# Fitting a minibinder to a MmcQ/YjbR family protein

How can a small helical protein cover exposed hydrophobic side chains while also satisfying the charged groups around them? That is the problem at this site on a MmcQ/YjbR family DNA-binding protein from Jatrophihabitans, where strands and loops present aromatic rings alongside aspartates and lysines. All structures and binding effects described here are predicted, and none has been measured.

Target sequence: MDAYQALAYALGKPSAWADNPFGHDLDLAKVADKIFLFPSAGGGSLGDAHSISVKNTAEAVEEFKARHPAQAGPAPYLNKRLWVRVVLNGLAEEEICELIDDSYDQVLAGLPKSRRPATP

Starting binder, 68 residues: SEEEVKANLDRIFESAKNSDAKEEQFRALLGMFIDRFAAKNGMTPEELKEKFRDALREFGRRARAALQ

A model of the two together, with the target as the first chain:
Amino acid sequence: MDAYQALAYALGKPSAWADNPFGHDLDLAKVADKIFLFPSAGGGSLGDAHSISVKNTAEAVEEFKARHPAQAGPAPYLNKRLWVRVVLNGLAEEEICELIDDSYDQVLAGLPKSRRPATP
Amino acid sequence: SEEEVKANLDRIFESAKNSDAKEEQFRALLGMFIDRFAAKNGMTPEELKEKFRDALREFGRRARAALQ
Repeated sequence: MDAYQALAYALGKPSAWADNPFGHDLDLAKVADKIFLFPSAGGGSLGDAHSISVKNTAEAVEEFKARHPAQAGPAPYLNKRLWVRVVLNGLAEEEICELIDDSYDQVLAGLPKSRRPATP
Repeated sequence: SEEEVKANLDRIFESAKNSDAKEEQFRALLGMFIDRFAAKNGMTPEELKEKFRDALREFGRRARAALQ
């Protein structure tokens, strides 16, 4: 799964939408006004590898970094305790999807009940 | 170009202006933009900040006003 596919998966979640503040079709995914995914096809301090930056609890971030030390790193410009940058090459599709699911759920749980998407 | 930078800064402002976490989103999106745009154009973040100083100062004024 590459960064474009990861973004497409994220946008399939309830009320998820793409916001393009950098003028690119690979900028970020949101639920309500909160970001839950930063995809990257490389560039800048991220190098040339496809990656995603995702949110979780501090415990889950630490556990993931320990389990995947070659692929996990600090998420630039984000809270590094709660966000992790994940290089996608070499990760199973199921693991990438789980990272995105957990990020969406974390962001959703942080919203007031009135601002959460309706449950289908 | 400076027009492209201004357009991106406007999009960043519009993206974050209504967020409950406005300051964090302004900072994160601006930092990511500077990093990505500088690399794409073969310059350092410092070179980009100097070349487009006026546009970045205007963004800073708009962001501070929105945080009040």

In the starting model, the binder's second helix lies across target Phe22, Ile35, Phe38 and Tyr77. Its first helix meets target Asp19, Pro21, Phe22 and Lys30, and the connecting loop reaches target Asp33. Each round edits the binder that is the running best and compares the variant with it.

## Round 1. What do G31M and M32I do in the second helix?

Result: The variant scores about level with the starting design, which remains the running best. Methionine at binder position 31 rests against target Tyr77, which glycine only grazes, and isoleucine at 32 takes over methionine's contacts with target Phe22 and Phe38. The added contact brings no net gain.

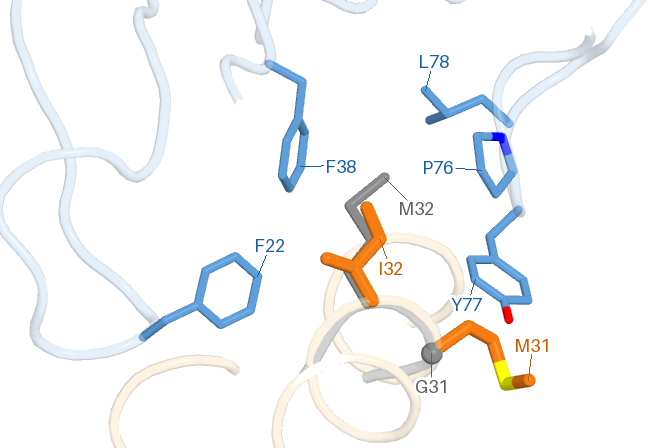
M32I and G31M beside target Phe22, Phe38 and Tyr77, with old side chains gray, new ones orange and target residues blue. Dashes in these pictures mark polar contacts in a single prediction; the discussion ignores those that don't recur across predictions.

## Round 2. How do A28V and M32T fare, a helical turn apart?

Result: The modelled interface improves, and both edits are carried forward. Binder Ala28 only brushes target Tyr77 and Leu78, whereas valine nestles against both and reaches Phe38. The smaller threonine at 32 still meets target Phe22 and Phe38. Nearby, binder Glu24 gains contact with target Leu78, and binder Arg27 hydrogen-bonds to the backbone of target Tyr77, although binder Ile12 and Arg36 leave target Phe22. Shifting bulk from position 32 to 28 may seat the helix better, but neither edit can be credited alone.

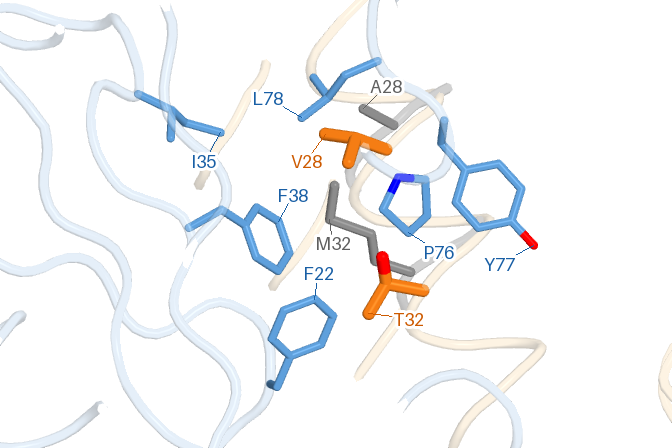
M32T and A28V among target Phe22, Phe38, Tyr77 and Leu78.

## Round 3. What follows from D20P in the loop and R53A in the third helix?

Result: This pair scores above the running best and is kept. Binder Asp20 forms a salt bridge with target Arg115; proline instead lies against target Asp33 and Lys34, and binder Ala21 also comes to meet that lysine. Proline may stiffen the loop, and it removes a negative charge near target Asp33. Binder position 53 has no lasting target contact before or after, though its share in the gain cannot be separated.

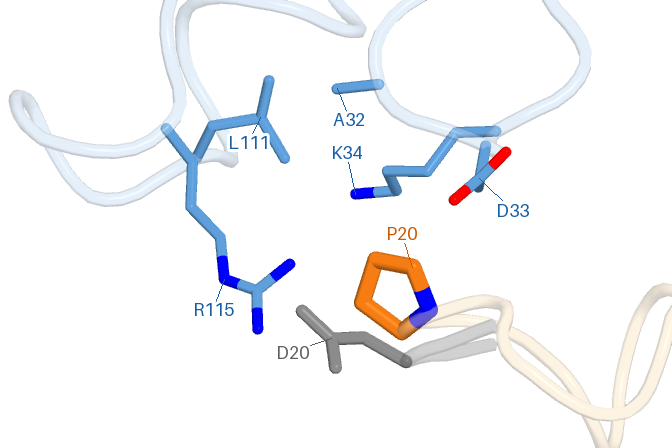
D20P near target Asp33, Lys34 and Arg115.

## Round 4. What happens with V28A and T32H?

Result: The modelled interface deteriorates, so the edits are dropped. Returning to alanine at binder position 28 gives up target Phe38. Histidine at 32 keeps threonine's partners, adds target Pro76 and Tyr77, and hydrogen-bonds to the backbone of that proline. The lost valine contact, the crowding of a polar ring among aromatics, or both could outweigh those additions.

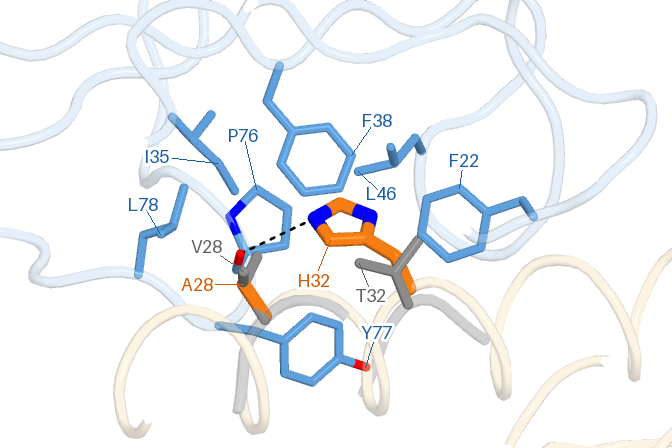
T32H and V28A with target Phe22, Phe38, Pro76 and Tyr77.

## Round 5. How does the design respond to Q25N and L29H?

Result: It scores far below the running best and cannot be placed reliably on the target. Before the edits, binder Gln25 hydrogen-bonds to target Lys30 and the Asp33 backbone while touching Ile35, and binder Leu29 covers target Pro21, Phe22 and Phe38. Asparagine may be too short for those bonds, and histidine too polar for leucine's place.

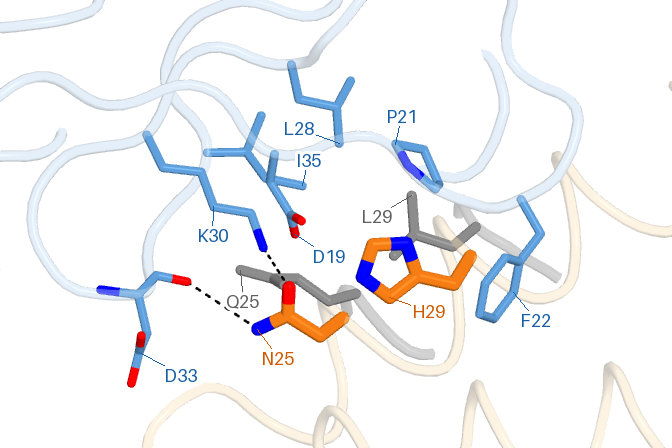
L29H and Q25N near target Pro21, Phe22, Lys30 and Asp33.

## Round 6. What does D35N do on its own?

Result: The modelled interface deteriorates sharply, leaving no dependable binding arrangement. In the running best, binder Asp35 sits against target Tyr77. Asparagine has nearly the same shape but is neutral and replaces a hydrogen-bond acceptor with a donor, which suggests that the carboxylate itself matters.

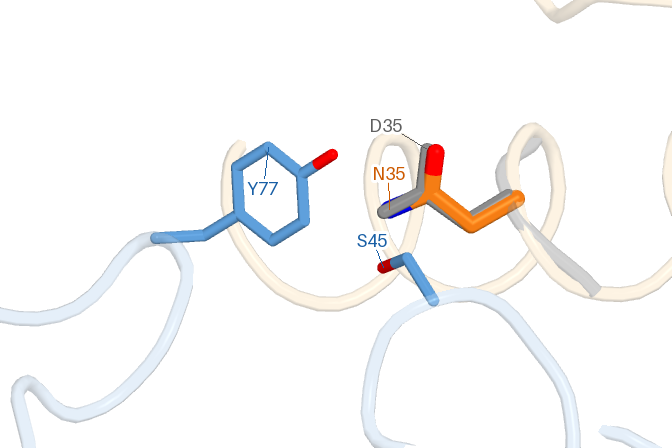
D35N, overlaid on the earlier design's pose, beside target Ser45 and Tyr77.

## Round 7. What about the charge reversal R27E?

Result: There is little change, and the running best stays. Binder Arg27 hydrogen-bonds to the backbone of target Tyr77, a residue that glutamate scarcely reaches. The first helix also loses contacts, from binder Arg11 to target Gly23 and from binder Ser15 to target Pro21. These interactions appear dispensable here.

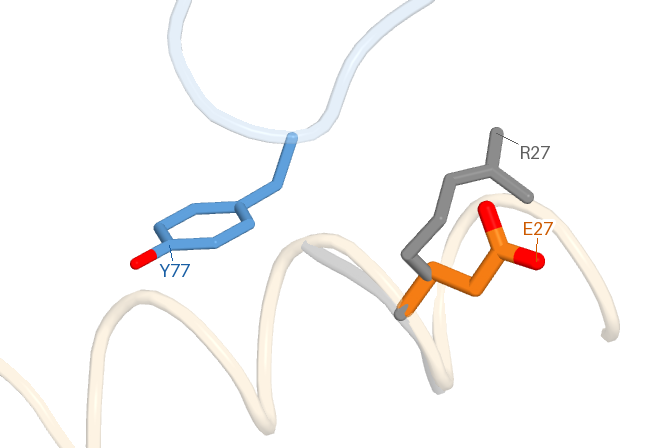
R27E next to target Tyr77.

## Round 8. How do R11W and T32V work out together?

Result: The variant falls far below the running best, and its position on the target is uncertain. Binder Arg11 ordinarily lies along target Pro21 and Gly23, where a rigid tryptophan may fit poorly. Valine matches the shape of binder Thr32, beside target Phe22 and Phe38, but lacks its hydroxyl. Either edit could be responsible.

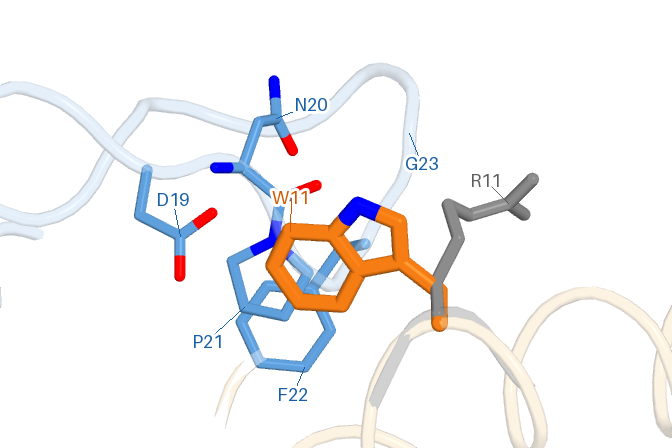
R11W, overlaid on the earlier design's pose, near target Pro21, Phe22 and Gly23.

## Round 9. What is the effect of R11Y alone?

Result: Tyrosine scores below arginine and is not kept. It stays against target Pro21 but misses Gly23, and binder Ser15 parts from target Pro21. Arginine's flexibility or positive charge may suit this aspartate-flanked target loop better than an aromatic ring does.

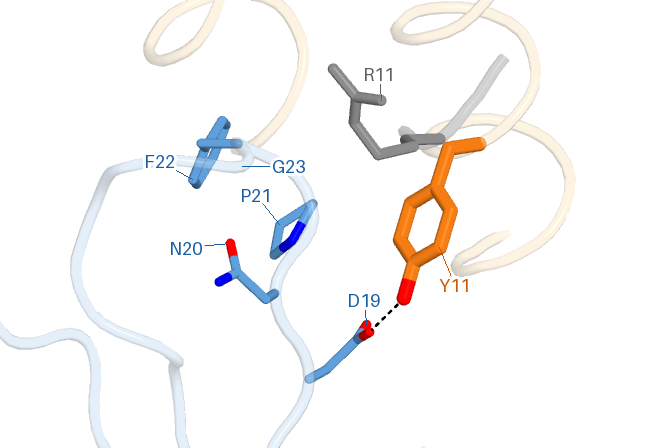
R11Y beside target Asp19, Pro21 and Gly23.

## Round 10. What does S1G do at the start of the chain?

Result: The variant scores above the running best and replaces it. Neither serine nor glycine at binder position 1 holds a contact with the target, and elsewhere binder Ser15 loses its touch on target Pro21. The contacts do not explain this gain.

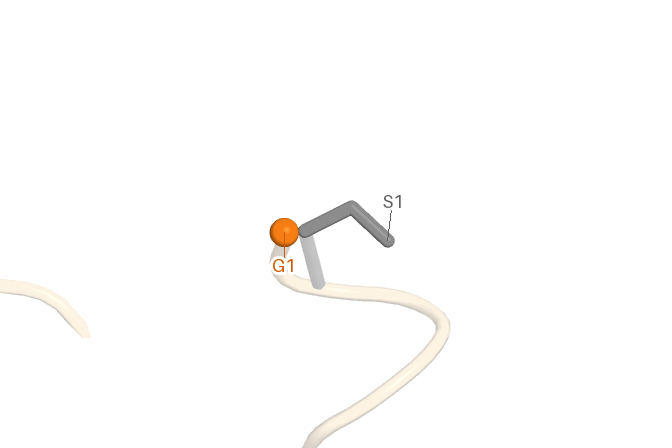
S1G, with no target residue near enough to be drawn.

## Round 11. Where do R27W and R36N leave the design?

Result: It scores far below the running best, with no trustworthy placement on the target. The edits remove binder Arg27, which bonds to the backbone of target Tyr77, and binder Arg36, which forms a salt bridge with target Asp25. Since round 7 tolerates the loss of Arg27, the salt bridge is the likelier cost, though tryptophan's bulk may also count.

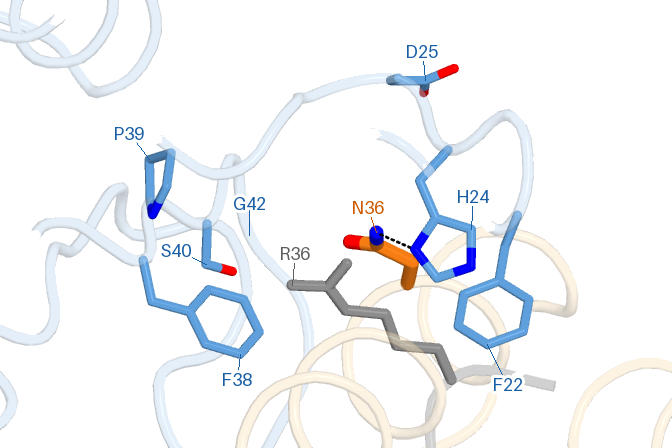
R36N near target Phe22, His24 and Asp25.

## Round 12. What comes of V28L and R36Y?

Result: The modelled interface deteriorates greatly. Leucine at binder position 28 retains target Phe38, Tyr77 and Leu78, but tyrosine at 36 trades the salt bridge to target Asp25 for contact with His24. Binder Gln25 loses its bonds to target Lys30 and Asp33, turning to the Ile35 backbone, and binder Leu29 leaves target Phe38. The larger leucine, the missing charge pair, or both may shift the helix.

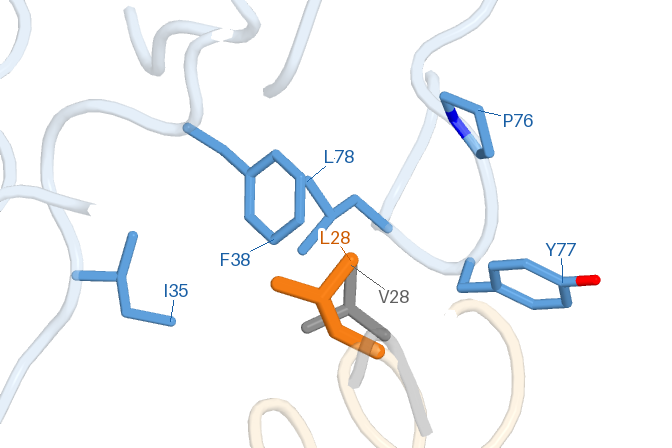
V28L among target Phe38, Tyr77 and Leu78.

## Round 13. How does D35G compare?

Result: Glycine scores far below aspartate, and no clear bound arrangement emerges. In the running best, binder Asp35 now hydrogen-bonds to target Tyr77 as well as resting against it. Glycine removes that side chain and may loosen the helix, but the similar outcome with asparagine points to the lost carboxylate as a shared cause.

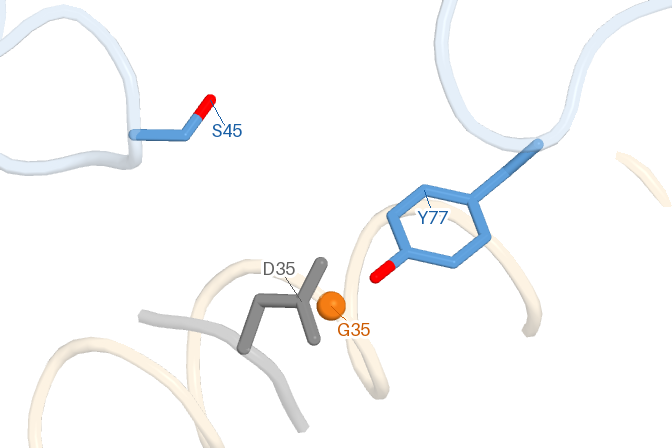
D35G beside target Ser45 and Tyr77.

## Round 14. What if E24L accompanies D35G?

Result: The pair also scores far below the running best and lacks a reliable placement. Binder Glu24 touches target Leu78 and hydrogen-bonds to Trp83, a bond that a leucine side chain cannot make. Because D35G alone causes a large drop, this round shows only that E24L does not rescue it.

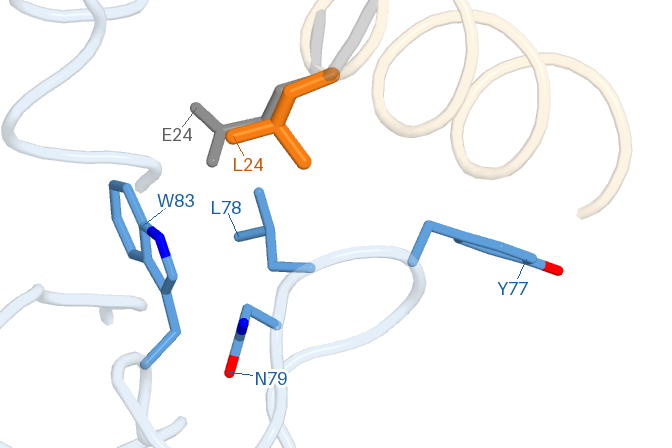
E24L, overlaid on the earlier design's pose, near target Leu78 and Trp83.

## Round 15. What do F13Y and T32M change?

Result: The modelled interface deteriorates by a wide margin. Binder position 13 has no lasting target contact with either ring. Methionine at 32 keeps target Phe22 and Phe38 and extends to Tyr77. Despite some gains elsewhere, binder Glu24 loses target Leu78 and Trp83, and binder Gln25 loses its bond to target Lys30. The longer side chain may tilt the helix, although an effect of Tyr13 within the binder is also possible.

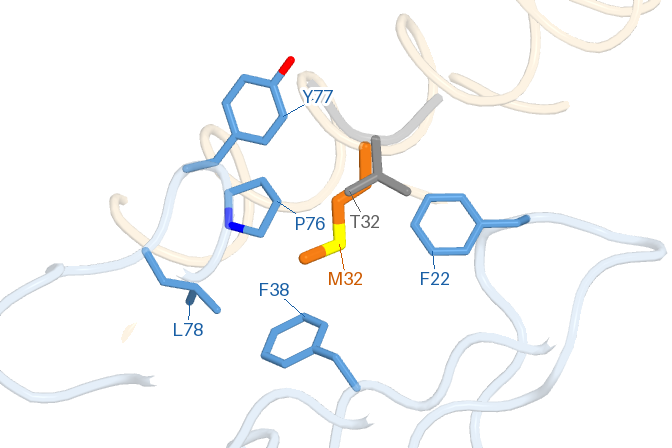
T32M with target Phe22, Phe38 and Tyr77.

## Round 16. How does R27Y fare?

Result: It scores about even with the running best and is not adopted. Tyrosine leans on target Tyr77 in place of arginine's hydrogen bond to the backbone. Binder Glu24 loses its bond to target Trp83, and binder Ala39 leaves target Gly44, without evident cost. Binder position 27 thus accepts quite different side chains.

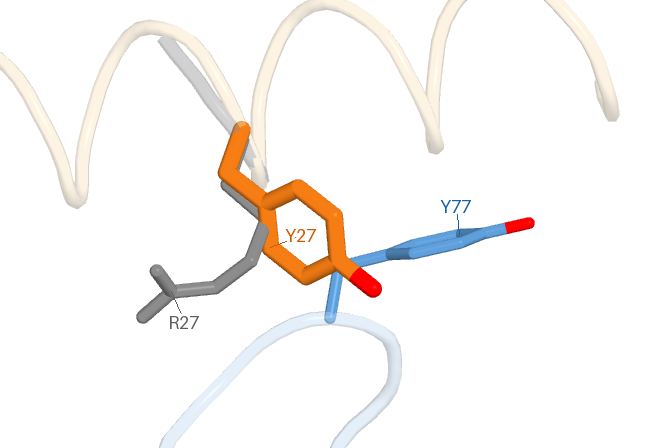
R27Y alongside target Tyr77.

## Round 17. What happens when Q25R is paired with G31Y?

Result: The design drops far below the running best, and where it would sit is unclear. Arginine replaces binder Gln25, a hydrogen-bond partner of target Lys30, with a positive charge that may repel the lysine. Tyrosine adds a large ring where binder Gly31 skims target Tyr77. The two effects cannot be told apart.

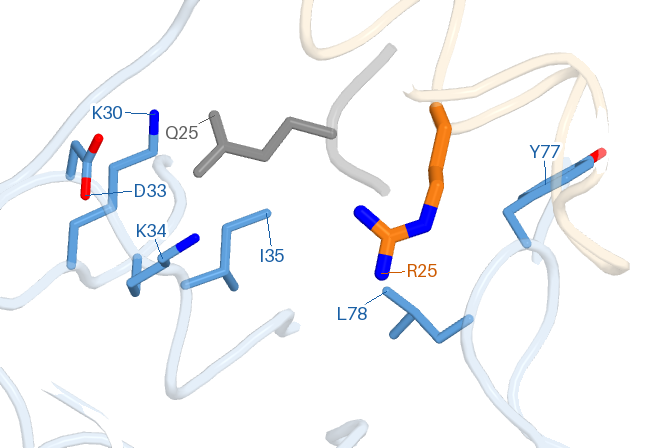
Q25R near target Lys30, Asp33 and Ile35.

## Round 18. What is the outcome of R11I and A39I?

Result: The modelled interface deteriorates severely, with no convincing bound position. Beforehand, binder Arg11 meets target Pro21 and Gly23, and binder Ala39 meets target Gly44. Isoleucine lacks arginine's reach and charge at the first site and may crowd the second; either could account for the drop.

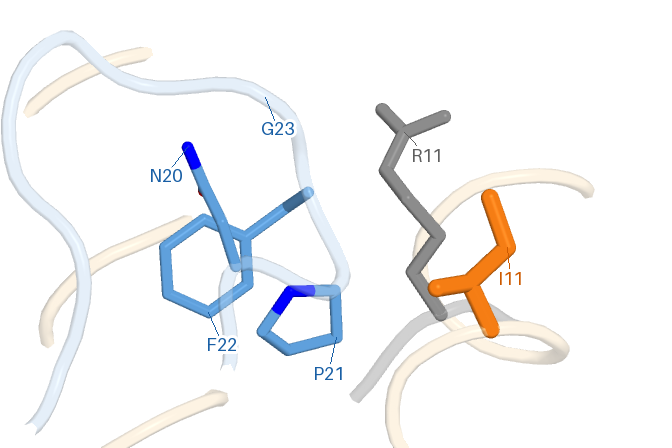
R11I beside target Pro21, Phe22 and Gly23.

## Round 19. What do A21D in the loop and A63V in the third helix do?

Result: Together they score above the running best, and both are kept. Aspartate at binder position 21 lies against target Lys34, as alanine does, and position 63 remains without a lasting target contact. A negative charge near the lysine may help, but no salt bridge appears, and the contacts do not settle which edit matters.

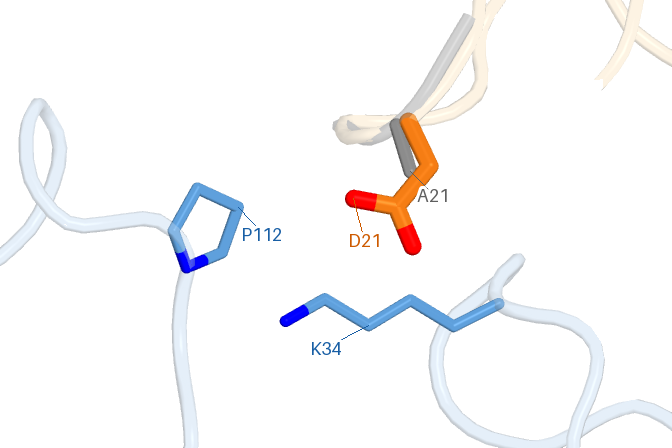
A21D near target Lys34 and Pro112.

## Which design comes out best overall?

The design from round 19 scores far above the start, and its interface is predicted with confidence. It carries S1G, D20P, A21D, A28V, M32T, R53A and A63V.

Final sequence: GEEEVKANLDRIFESAKNSPDKEEQFRVLLGTFIDRFAAKNGMTPEELKEKFADALREFGRRVRAALQ

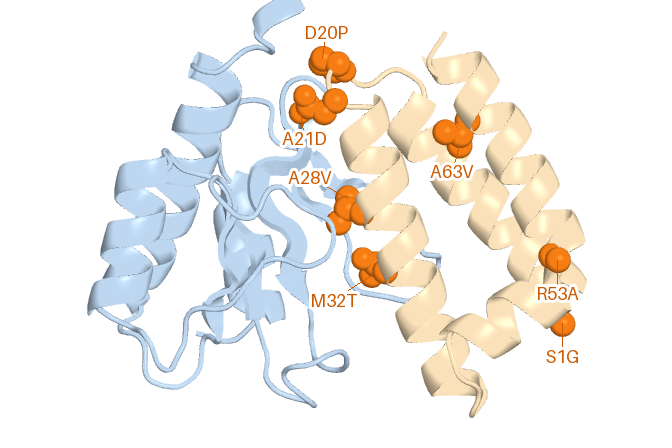
The whole final complex, with the target pale blue, the binder pale orange and side chains that differ from the start as orange spheres.

## What does this target want from a binder?

The predictions favor a helix with modestly sized side chains at its center: binder Val28 against target Phe38, Tyr77 and Leu78, and binder Leu29 and Thr32 over target Phe22 and Phe38. Binder Phe33 adds cover on target Phe22.

Around that center, they favor specific polar partners. Single edits give the clearest support to binder Asp35, beside target Tyr77, and binder Arg11, along target Pro21 and Gly23. Paired edits suggest keeping binder Gln25 for target Lys30 and the Asp33 backbone, binder Arg36 for target Asp25, and binder Pro20 and Asp21 near target Lys34. Binder position 27 is more permissive, accepting arginine, glutamate or tyrosine.

The predictions disfavor removing the carboxylate at binder position 35 or replacing the arginine at 11. With less certainty about the individual edits, they also disfavor replacing Gln25, Leu29 or Arg36, or enlarging Val28 or Thr32. Extra contact from a bigger side chain is no assurance of better predicted binding, especially when nearby hydrogen bonds are lost.